The target is a DUF5776 domain-containing protein from Enterococcus faecalis.

Target sequence: MQGIEYSSNGYPRLVTPQGYLTARKDIVLAAISNIDKYYTANPGRVVVMKDETFYNNADFTSKGAAVKKNTLVEVQGIEYSSNGYPRLVTRKGYLTARKDIVSAAISNIDNYYTENPVKIVMLVNDRYYTDLEFKTPGSPVKKGTTIRVQGIEYSKNGYPRLKTSQGYITSNKRYVQKVN

Starting antibody Fv, numbered sequentially along each chain: VH: EVKLHQSGAELVNPGASVKISCKAPGYSDTYEPYEWVKQRPGHGLEWIGEIRPSTGKANYNEKFKDKATFTADTSSNTAYMQLSSLTSDDSAVYYCAKFHDYYWGQGTTVTVSS VL: DIELTQSPSSMYASLGERVTITCKASQDIENKLNWFQQKPGKSPKTLIYHFDFLNDGVPSRFSGSGSGQDYSLIISSLEFEDMGIYYCLQRFQVPFTFGGGTKLELK

Predicted structure:
């Protein structure tokens, strides 16, 4: 055995002087036809974009705890189901790797509030937005304004946003600060 | 209005150190960081780093972490950048600034002679 | 590091023309983009902050727009005093980075 290579679809294969051979059944699986719709490399942390469940196994035959939309989950790795679907491995079990159900969080997410700060003060002049993608500007908000935060919701690209009665504002700790 | 006033031009020998000051008015917000920027003739702008005067916390661009040291004195509303072990590559105009919505300083020209 | 790509690198325009300068970020920067102008031998002057807020004392012919990765500085009717070099700056995450500049010259 000279090593392991991965097929174009991400499956491991054993390399020998005579060619490729199967190490084990669970290593050599046919790629699913829509694998590009799944995370196949560890995204680090994901946001659950739709209400989901953790499972106790990679085949999703044993349900675990529920997980609500807008939950941030740390991913420890990726394992595959017996029929070739990638699964996110988490401390609470297995989670779907579908990109329309979970979304990778931004790489610098520790610079953001990810738990509702309840009340913040604006550190800069900024504005509310009517959407999570920050495409539709709303009312301006001045530096020094305190704002009650109703919760945290995430953009499609994994940016946390503070939900308020007047719209969404940045969750970035450079621009807002939790107050008591 | 906030206006930033920097110390004057410096002509220094290789290997020496220089300390540039940046003074803000007494009513300036001490929470907003002072930003430090390098501009060489015919080159782009490079962010050196920042210091938040209220906490003394500094963030350095990794490229400059062994070159620049920031301090701030809130009682005088003055921030400082010290450049050490100067070489000809350090010859530049250095600016302090506040990026949120305030002014740039007038710049300090540092010339490292042979 | 977040790269900012300004376009064009230089341009000529006539007085009264509408001028648009673009800045593209290598990732979403949450609208944390500033525009500033620098004239020869002078310090930079902040024109626009947080993508579209006009800085105090800046003529209303200047405006900003954009979102995500794509931002524009707009001069609605060019004046002679608007000649100079324009830069974008992202202040979304350290290290903060600058665009390469756009030199604006009279046609």
């Amino acid at each position: 055995m000279q090593g392991i290579e991965y097929s174009s679809n991400g499956y491991p294969r054993l390399v020998t002087p005579q060619g490729y051979l199967t190490a084990r059944k669970d290593i050599v699986l046919a790629a699913i036809s829509n694998i590009d719709k799944y995370y196949t490399a560890n995204p680090g942390r994901v946001v659950v974009m739709k209400d989901e469940t953790f499972y106790n196994n990679a085949d999703f035959t044993s349900k675990g705890a529920a997980v609500k939309k807008n939950t941030l989950v740390e991913v420890q790795g990726i394992e595959y189901s017996s029929n070739g679907y990638p699964r996110l491995v988490t401390r609470k079990g297995y989670l779907t790797a579908r990109k329309d159900i979970v979304s990778a969080a931004i790489s610098n997410i520790d610079n953001y509030y990810t738990e509702n700060p309840v009340k913040i003060v604006m550190l800069v002049n900024d504005r509310y937005y009517t959407d999570l993608e920050f495409k539709t500007p709303g009312s301006p908000v001045k530096k020094g304004t305190t704002i009650r935060v109703q919760g945290i919701e995430y953009s499609k690209n994994g940016y946390p946003r503070l939900k308020t009665s007047q719209g969404y504002i940045t969750s970035n700790k450079r621009y807002v600060q939790k107050v008591n | 209005e906030v206006k930033l006033h920097q110390s004057g031009a410096e002509l220094v020998n290789p290997g020496a150190s220089v300390k540039i000051s940046c003074k803000a008015p007494g009513y300036s917000d001490t929470y907003e960081p002072y930003e430090w920027v390098k501009q060489r003739p015919g080159h782009g702008l490079e962010w050196i780093g920042e210091i938040r005067p209220s906490t003394g916390k500094a963030n350095y661009n990794e490229k400059f972490k062994d070159k620049a040291t920031f301090t701030a004195d809130t009682s005088s509303n003055t921030a400082y950048m010290q450049l050490s072990s100067l070489t000809s590559d350090d010859s530049a105009v250095y600016y302090c600034a506040k990026f949120h919505d305030y002014y740039w300083g007038q710049g300090t020209t540092v010339t490292v002679s042979s | 590091d977040i790269e900012l790509t300004q376009s064009p690198s230089s341009m000529y325009a006539s007085l009264g023309e509408r001028v648009t300068i673009t800045c593209k970020a290598s990732q979403d920067i949450e609208n944390k983009l500033n525009w500033f102008q620098q004239k020869p031998g002078k310090s930079p002057k902040t024109l626009i902050y947080h993508f579209d807020f006009l800085n105090d004392g800046v003529p209303s012919r200047f405006s900003g727009s954009g979102s995500g990765q794509d931002y524009s500085l707009i001069i609605s009717s060019l004046e002679f005093e608007d000649m100079g070099i324009y830069y974008c700056l992202q202040r979304f995450q350290v290290p903060f980075t600058f665009g390469g500049g756009t030199k604006l010259e009279l046609k």

All structures and outcomes here are a model's predictions, and none has been tested by experiment.

The first round combines VL Glu30Val, Arg91Phe and Phe92Leu. VL Glu30 forms a salt bridge with target Arg161 and hydrogen bonds with target Tyr112 and Thr170, VL Arg91 bonds through its backbone to target Tyr175, and VL Phe92 lies against target Tyr112 and Tyr159. The predicted effect is negative, and the starting design remains the incumbent. The variant cannot be placed reliably, so no contacts explain the loss.

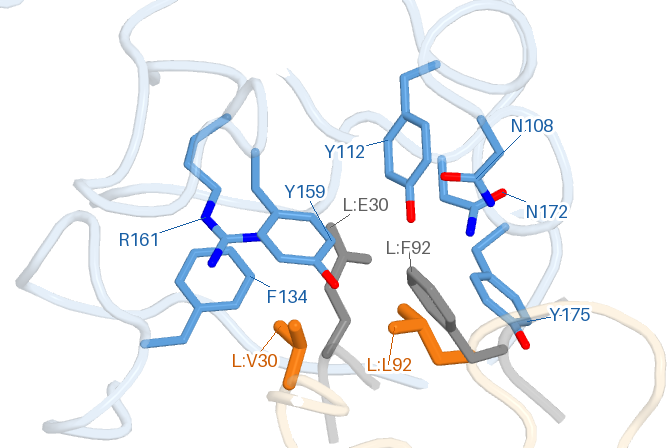
VL Glu30Val and Phe92Leu near target Tyr112, Tyr159 and Arg161, with old side chains gray, new ones orange and target residues blue. Only one of the repeated predictions is pictured each time, with dashes for its possible hydrogen bonds; the text follows the consensus of the predictions, so the two can differ.

Round two tries VH Asp29Tyr, Glu50His and Asp101Tyr. The first two acids pair with target Lys143 and Arg174 respectively, while the third has no steady partner. By the model, this variant is less likely to bind. Its placement is uncertain, though removing two salt bridges is a plausible cause.

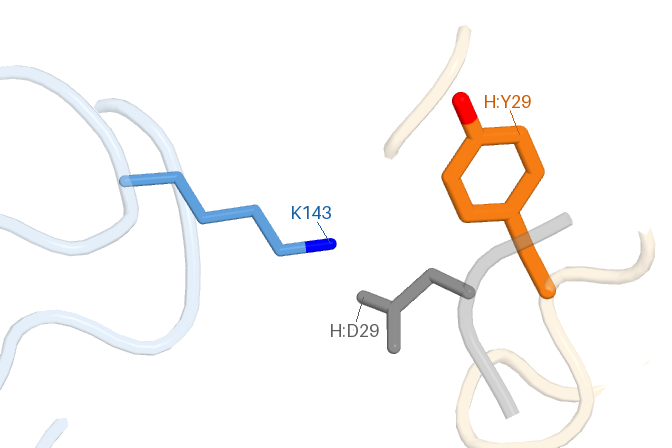
VH Asp29Tyr beside target Lys143.

In round three, VH Glu50Ala replaces the partner of target Arg174, and VL Phe53Thr replaces a ring resting on target Asn125, Asp126, Arg127 and Pro140. The modelled interface deteriorates. Again no dependable arrangement emerges, and either edit could be responsible.

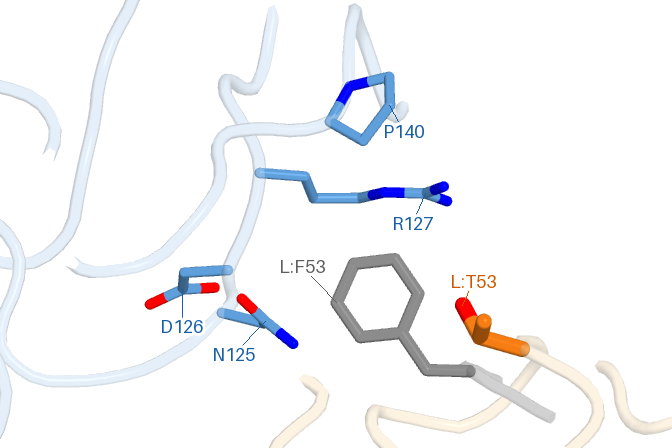
VL Phe53Thr with target Asn125, Asp126, Arg127 and Pro140.

Round four makes VL Lys32Arg and Arg91Asp. The lysine pairs with target Asp126 and leans on target Tyr175, which the arginine holds through a backbone hydrogen bond. The predicted effect is strongly positive, and both edits enter the incumbent. The new residues keep those contacts, while VL His50 and Phe51 settle against target Arg127 and VL Asp28 and Glu30 leave target Tyr159. Replacing a positive charge with a negative one may help the loops seat differently, but neither edit is tested alone.

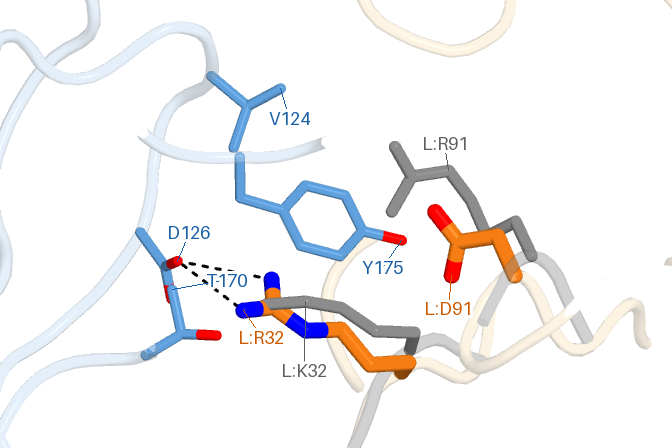
VL Lys32Arg and Arg91Asp near target Asp126 and Tyr175.

Round five brings VL Asn31His and Gln93Glu. The asparagine hydrogen-bonds to target Tyr129, and the glutamine grazes target Asn108 and Tyr159. The modelled interface improves greatly, so both are carried forward. VL His31 keeps the bond and adds packing against target Tyr129 and Pro137, the VL Glu30 backbone also bonds to that tyrosine, and VL Glu93 stays peripheral. A ring that both bonds and packs offers a likely explanation, although the added charge may contribute.

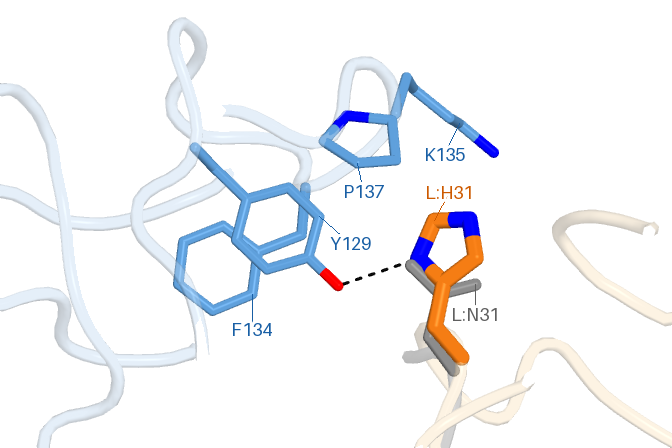
VL Asn31His beside target Tyr129 and Pro137.

Round six changes that histidine with VL His31Val and adds VL Val94Leu, at a position brushing target Arg174. The model finds binding less likely than for the incumbent. VL Val31 still packs against target Tyr129 and Pro137 but lacks the hydrogen bond, while VL Leu94 remains marginal. This suggests that packing alone is insufficient at VL position 31.

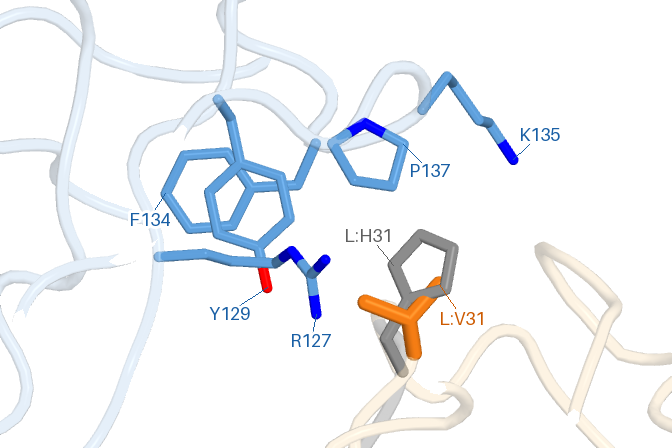
VL His31Val with target Tyr129 and Pro137.

Round seven pairs VH Asp101Pro with VL Phe51Ala. In the incumbent, the aspartate forms a salt bridge with target Lys143, and the phenylalanine covers target Arg127 and Pro137. The predicted effect is negative. Neither replacement holds a steady contact, and VL His50 also lets go of target Arg127. Lost contacts, or proline's constraint on its loop, could account for this.

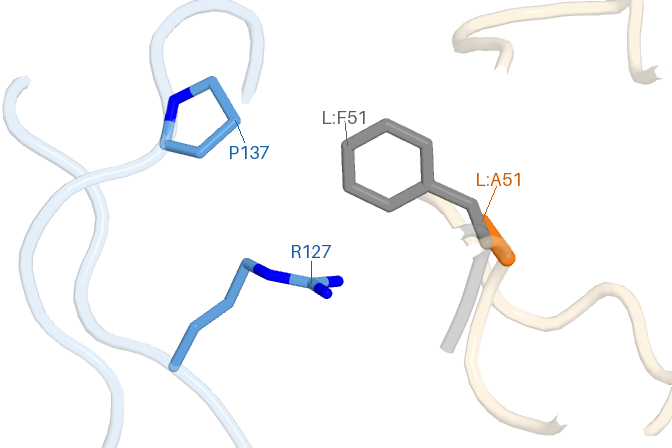
VL Phe51Ala near target Arg127 and Pro137.

In round eight, VH Glu50Asp and VL Arg32Tyr alter the salt-bridge partners of target Arg174 and Asp126 respectively. The prediction is essentially unchanged, and the incumbent stays. The shorter acid still reaches target Arg174, and the tyrosine hydrogen-bonds to target Asp126 while preserving the packing against target Tyr175. A neutral donor can apparently stand in for the charge at VL position 32.

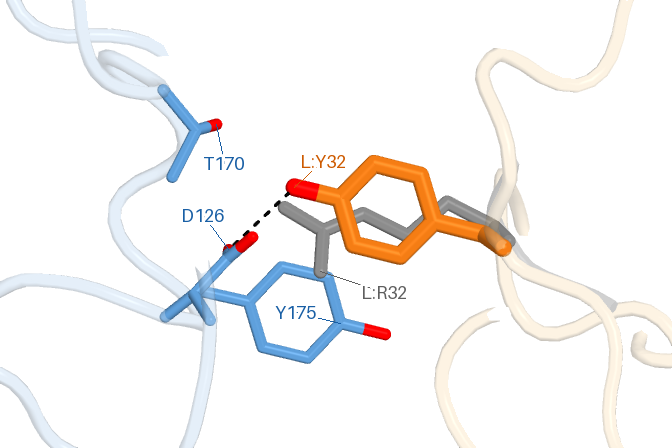
VL Arg32Tyr with target Asp126, Thr170 and Tyr175.

Round nine tests VL Phe51Tyr and Phe92Asn. The first ring lies on target Arg127 and Pro137, the second on target Tyr159. The modelled interface deteriorates sharply. Both replacements make only glancing contacts, and VL Glu30 and His31 lose some of their hold around target Tyr129. These sites seem to favor nonpolar rings, though the blame cannot be divided.

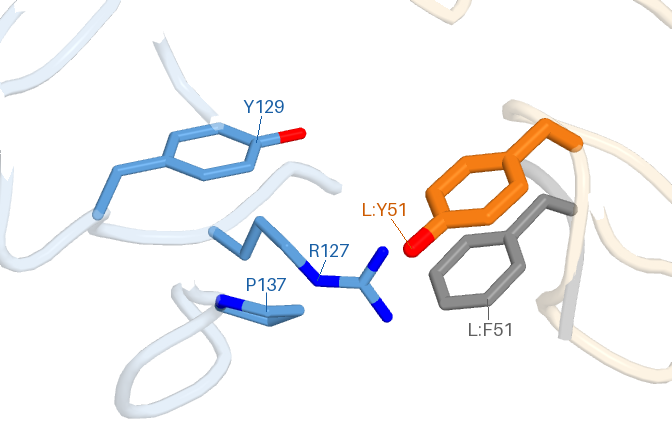
VL Phe51Tyr near target Arg127, Tyr129 and Pro137.

Round ten introduces VL Glu30Gln, Tyr49Thr and Val94Ile. The glutamate pairs with target Arg161 and contacts target Tyr129 and Phe134, the framework tyrosine bonds to target Asn125, and the valine skims target Arg174. The predicted effect is neutral, and nothing is kept. VL Gln30 hydrogen-bonds to target Arg161, VL Thr49 loses contact, and VL Ile94 stays marginal. VL Phe53 now packs against target Asn125, perhaps compensating for the tyrosine.

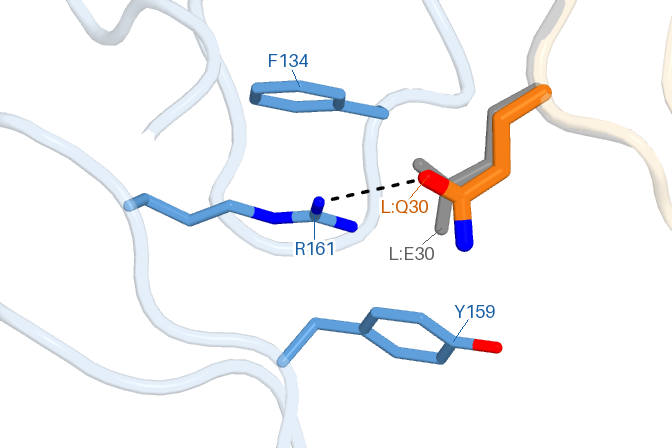
VL Glu30Gln with target Phe134, Tyr159 and Arg161.

Round eleven applies VH Asp101Glu and VL Asp28Leu to acids paired with target Lys143 and Lys135 respectively. By the model, binding is about as likely as before, so the incumbent stands. The glutamate only grazes its lysine, and the leucine finds no steady partner. Both bridges appear dispensable, possibly because water competes well for such charges.

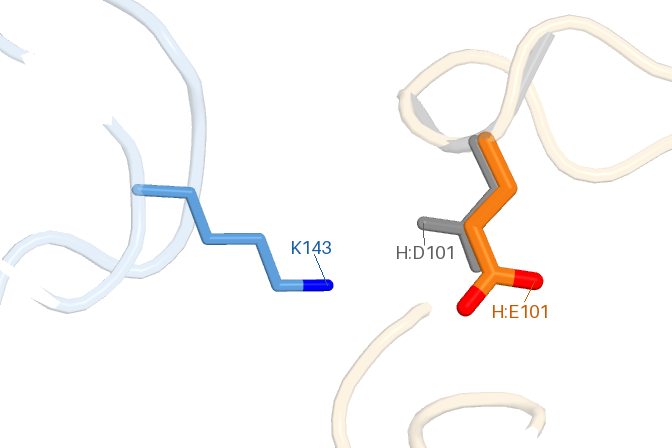
VH Asp101Glu beside target Lys143.

Round twelve makes VL Arg32Met and His50Arg. The arginine engages target Asp126 and Tyr175, while the histidine bonds to and lies against target Arg127. The predicted effect is strongly negative. VL Arg50 takes over the bridge to target Asp126 and VL Met32 packs against target Asn172 and Tyr175, but neighboring contacts with target Arg127, Tyr129 and Pro137 are lost. Supplying the charge from another loop may pull the interface out of register.

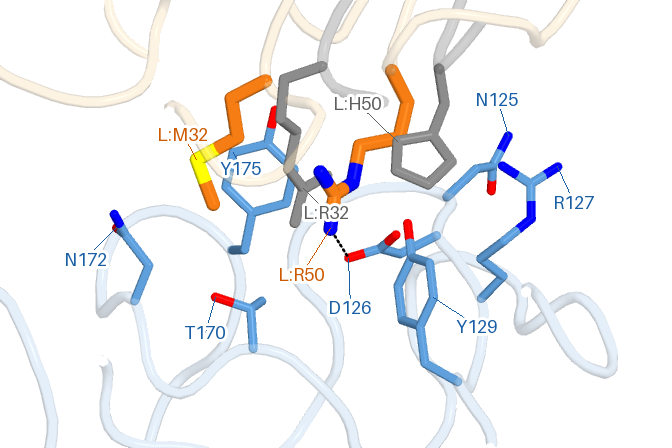
VL His50Arg and Arg32Met near target Asp126, Arg127 and Tyr175.

In round thirteen, VH Asp29Asn changes a partner of target Lys143, and VL Phe53Glu changes the ring spanning target Asp126, Arg127 and Pro140. The variant is less likely to bind, by the model. The asparagine has no steady contact, and although the glutamate pairs with target Arg127, VL Phe51 slips off that arginine. The new salt bridge probably cannot repay the lost packing and charge pairing.

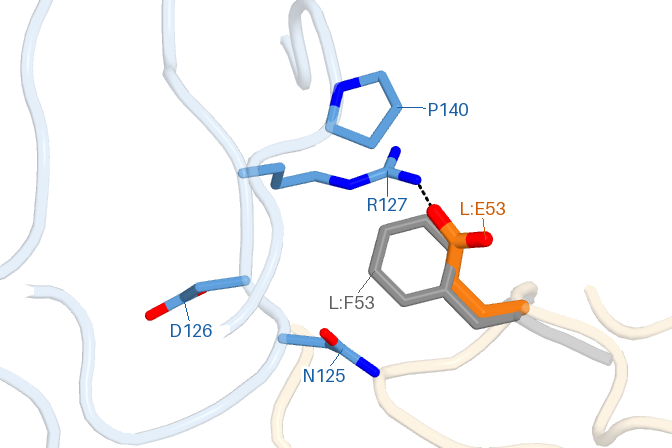
VL Phe53Glu with target Asp126, Arg127 and Pro140.

Round fourteen combines VH Lys57Asn, at a residue just reaching target Asn111, with VL Arg32Phe, at the partner of target Asp126 and Tyr175. The modelled interface deteriorates greatly. The asparagine makes no lasting contact, and the phenylalanine packs against target Thr170 and Tyr175 without bonding to target Asp126. Since tyrosine is tolerated here, the missing hydrogen-bond donor is the likeliest cause, though the accompanying edits differ.

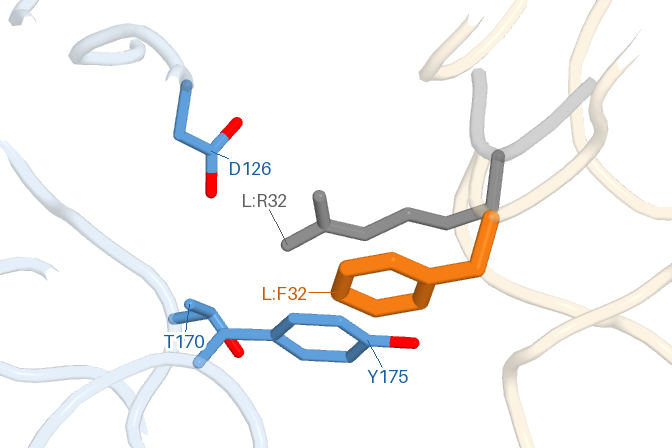
VL Arg32Phe near target Asp126, Thr170 and Tyr175.

Round fifteen makes VH Tyr31Arg, Glu32Leu and Pro33Tyr, where the old residues only brush target Gln177, Val124 and Arg174 respectively. The predicted effect is positive, and all three join the incumbent. VH Arg31 rests on target Leu123 despite the like charge of nearby target Lys143, VH Leu32 makes light contact, and VH Tyr33 lies against target Arg174. VH Glu35 also pairs with that arginine, VH Arg52 bonds to the backbone of target Lys173, and VH Lys57 bonds to target Asn111. Together the edits seem to engage VH more fully.

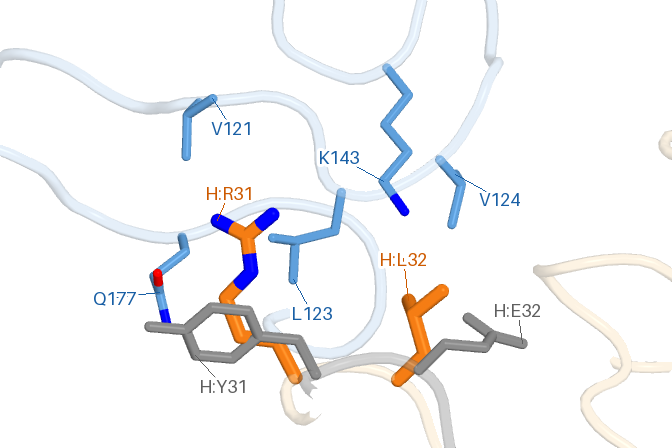
VH Tyr31Arg and Glu32Leu with target Leu123, Val124 and Lys143.

Round sixteen tries VH Glu50Gln and VL Phe92Tyr. The glutamate pairs with target Arg174, and the phenylalanine rests on target Tyr159. The modelled interface deteriorates. The tyrosine keeps its packing and adds a hydrogen bond, but the glutamine loses contact and the VH Glu35 bridge also disappears. Depriving target Arg174 of both acids probably outweighs the new bond.

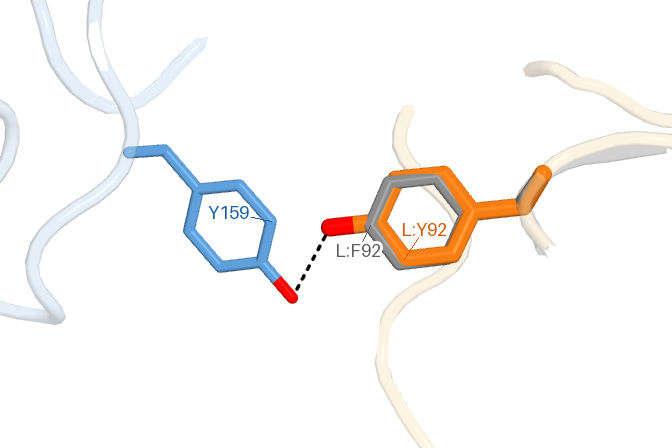
VL Phe92Tyr beside target Tyr159.

The best design is the incumbent from round fifteen, which the model finds far more likely to bind than the start. It carries VH Tyr31Arg, Glu32Leu and Pro33Tyr with VL Asn31His, Lys32Arg, Arg91Asp and Gln93Glu, and its interface is predicted with confidence.

Final sequence: VH: EVKLHQSGAELVNPGASVKISCKAPGYSDTRLYYEWVKQRPGHGLEWIGEIRPSTGKANYNEKFKDKATFTADTSSNTAYMQLSSLTSDDSAVYYCAKFHDYYWGQGTTVTVSS VL: DIELTQSPSSMYASLGERVTITCKASQDIEHRLNWFQQKPGKSPKTLIYHFDFLNDGVPSRFSGSGSGQDYSLIISSLEFEDMGIYYCLQDFEVPFTFGGGTKLELK

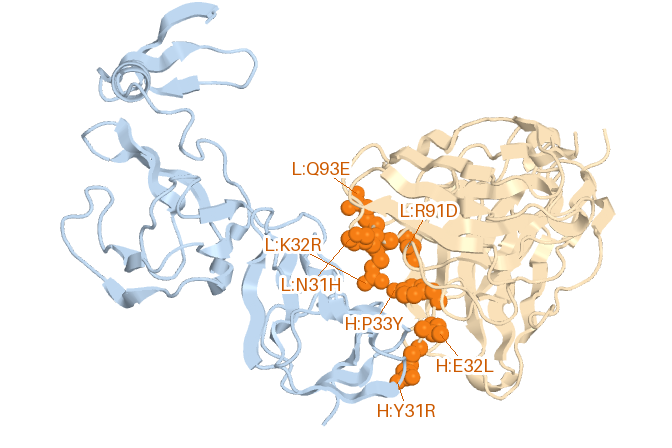
The whole final complex, with the target pale blue, the binder pale orange and side chains that differ from the start as orange spheres.

The predictions favor a binder that combines aromatic packing with well-placed polar partners, although these preferences are inferred from grouped edits. VL position 32 suits a donor to target Asp126 that also packs against target Tyr175, such as arginine or tyrosine. Histidine at VL position 31 both bonds to and packs against target Tyr129. Phenylalanines at VL positions 51 and 53 join VL His50 around target Arg127, and VL Phe92 covers target Tyr159. Target Arg174 is best met by an acid at VH position 50, supported by VH Glu35 and Tyr33. There is more latitude at VL positions 28 and 49, and glutamine can serve at VL position 30. The predictions argue against neutralizing VH position 50, putting nonpolar side chains at VL positions 31 or 32, or trading the VL phenylalanines for small or polar residues.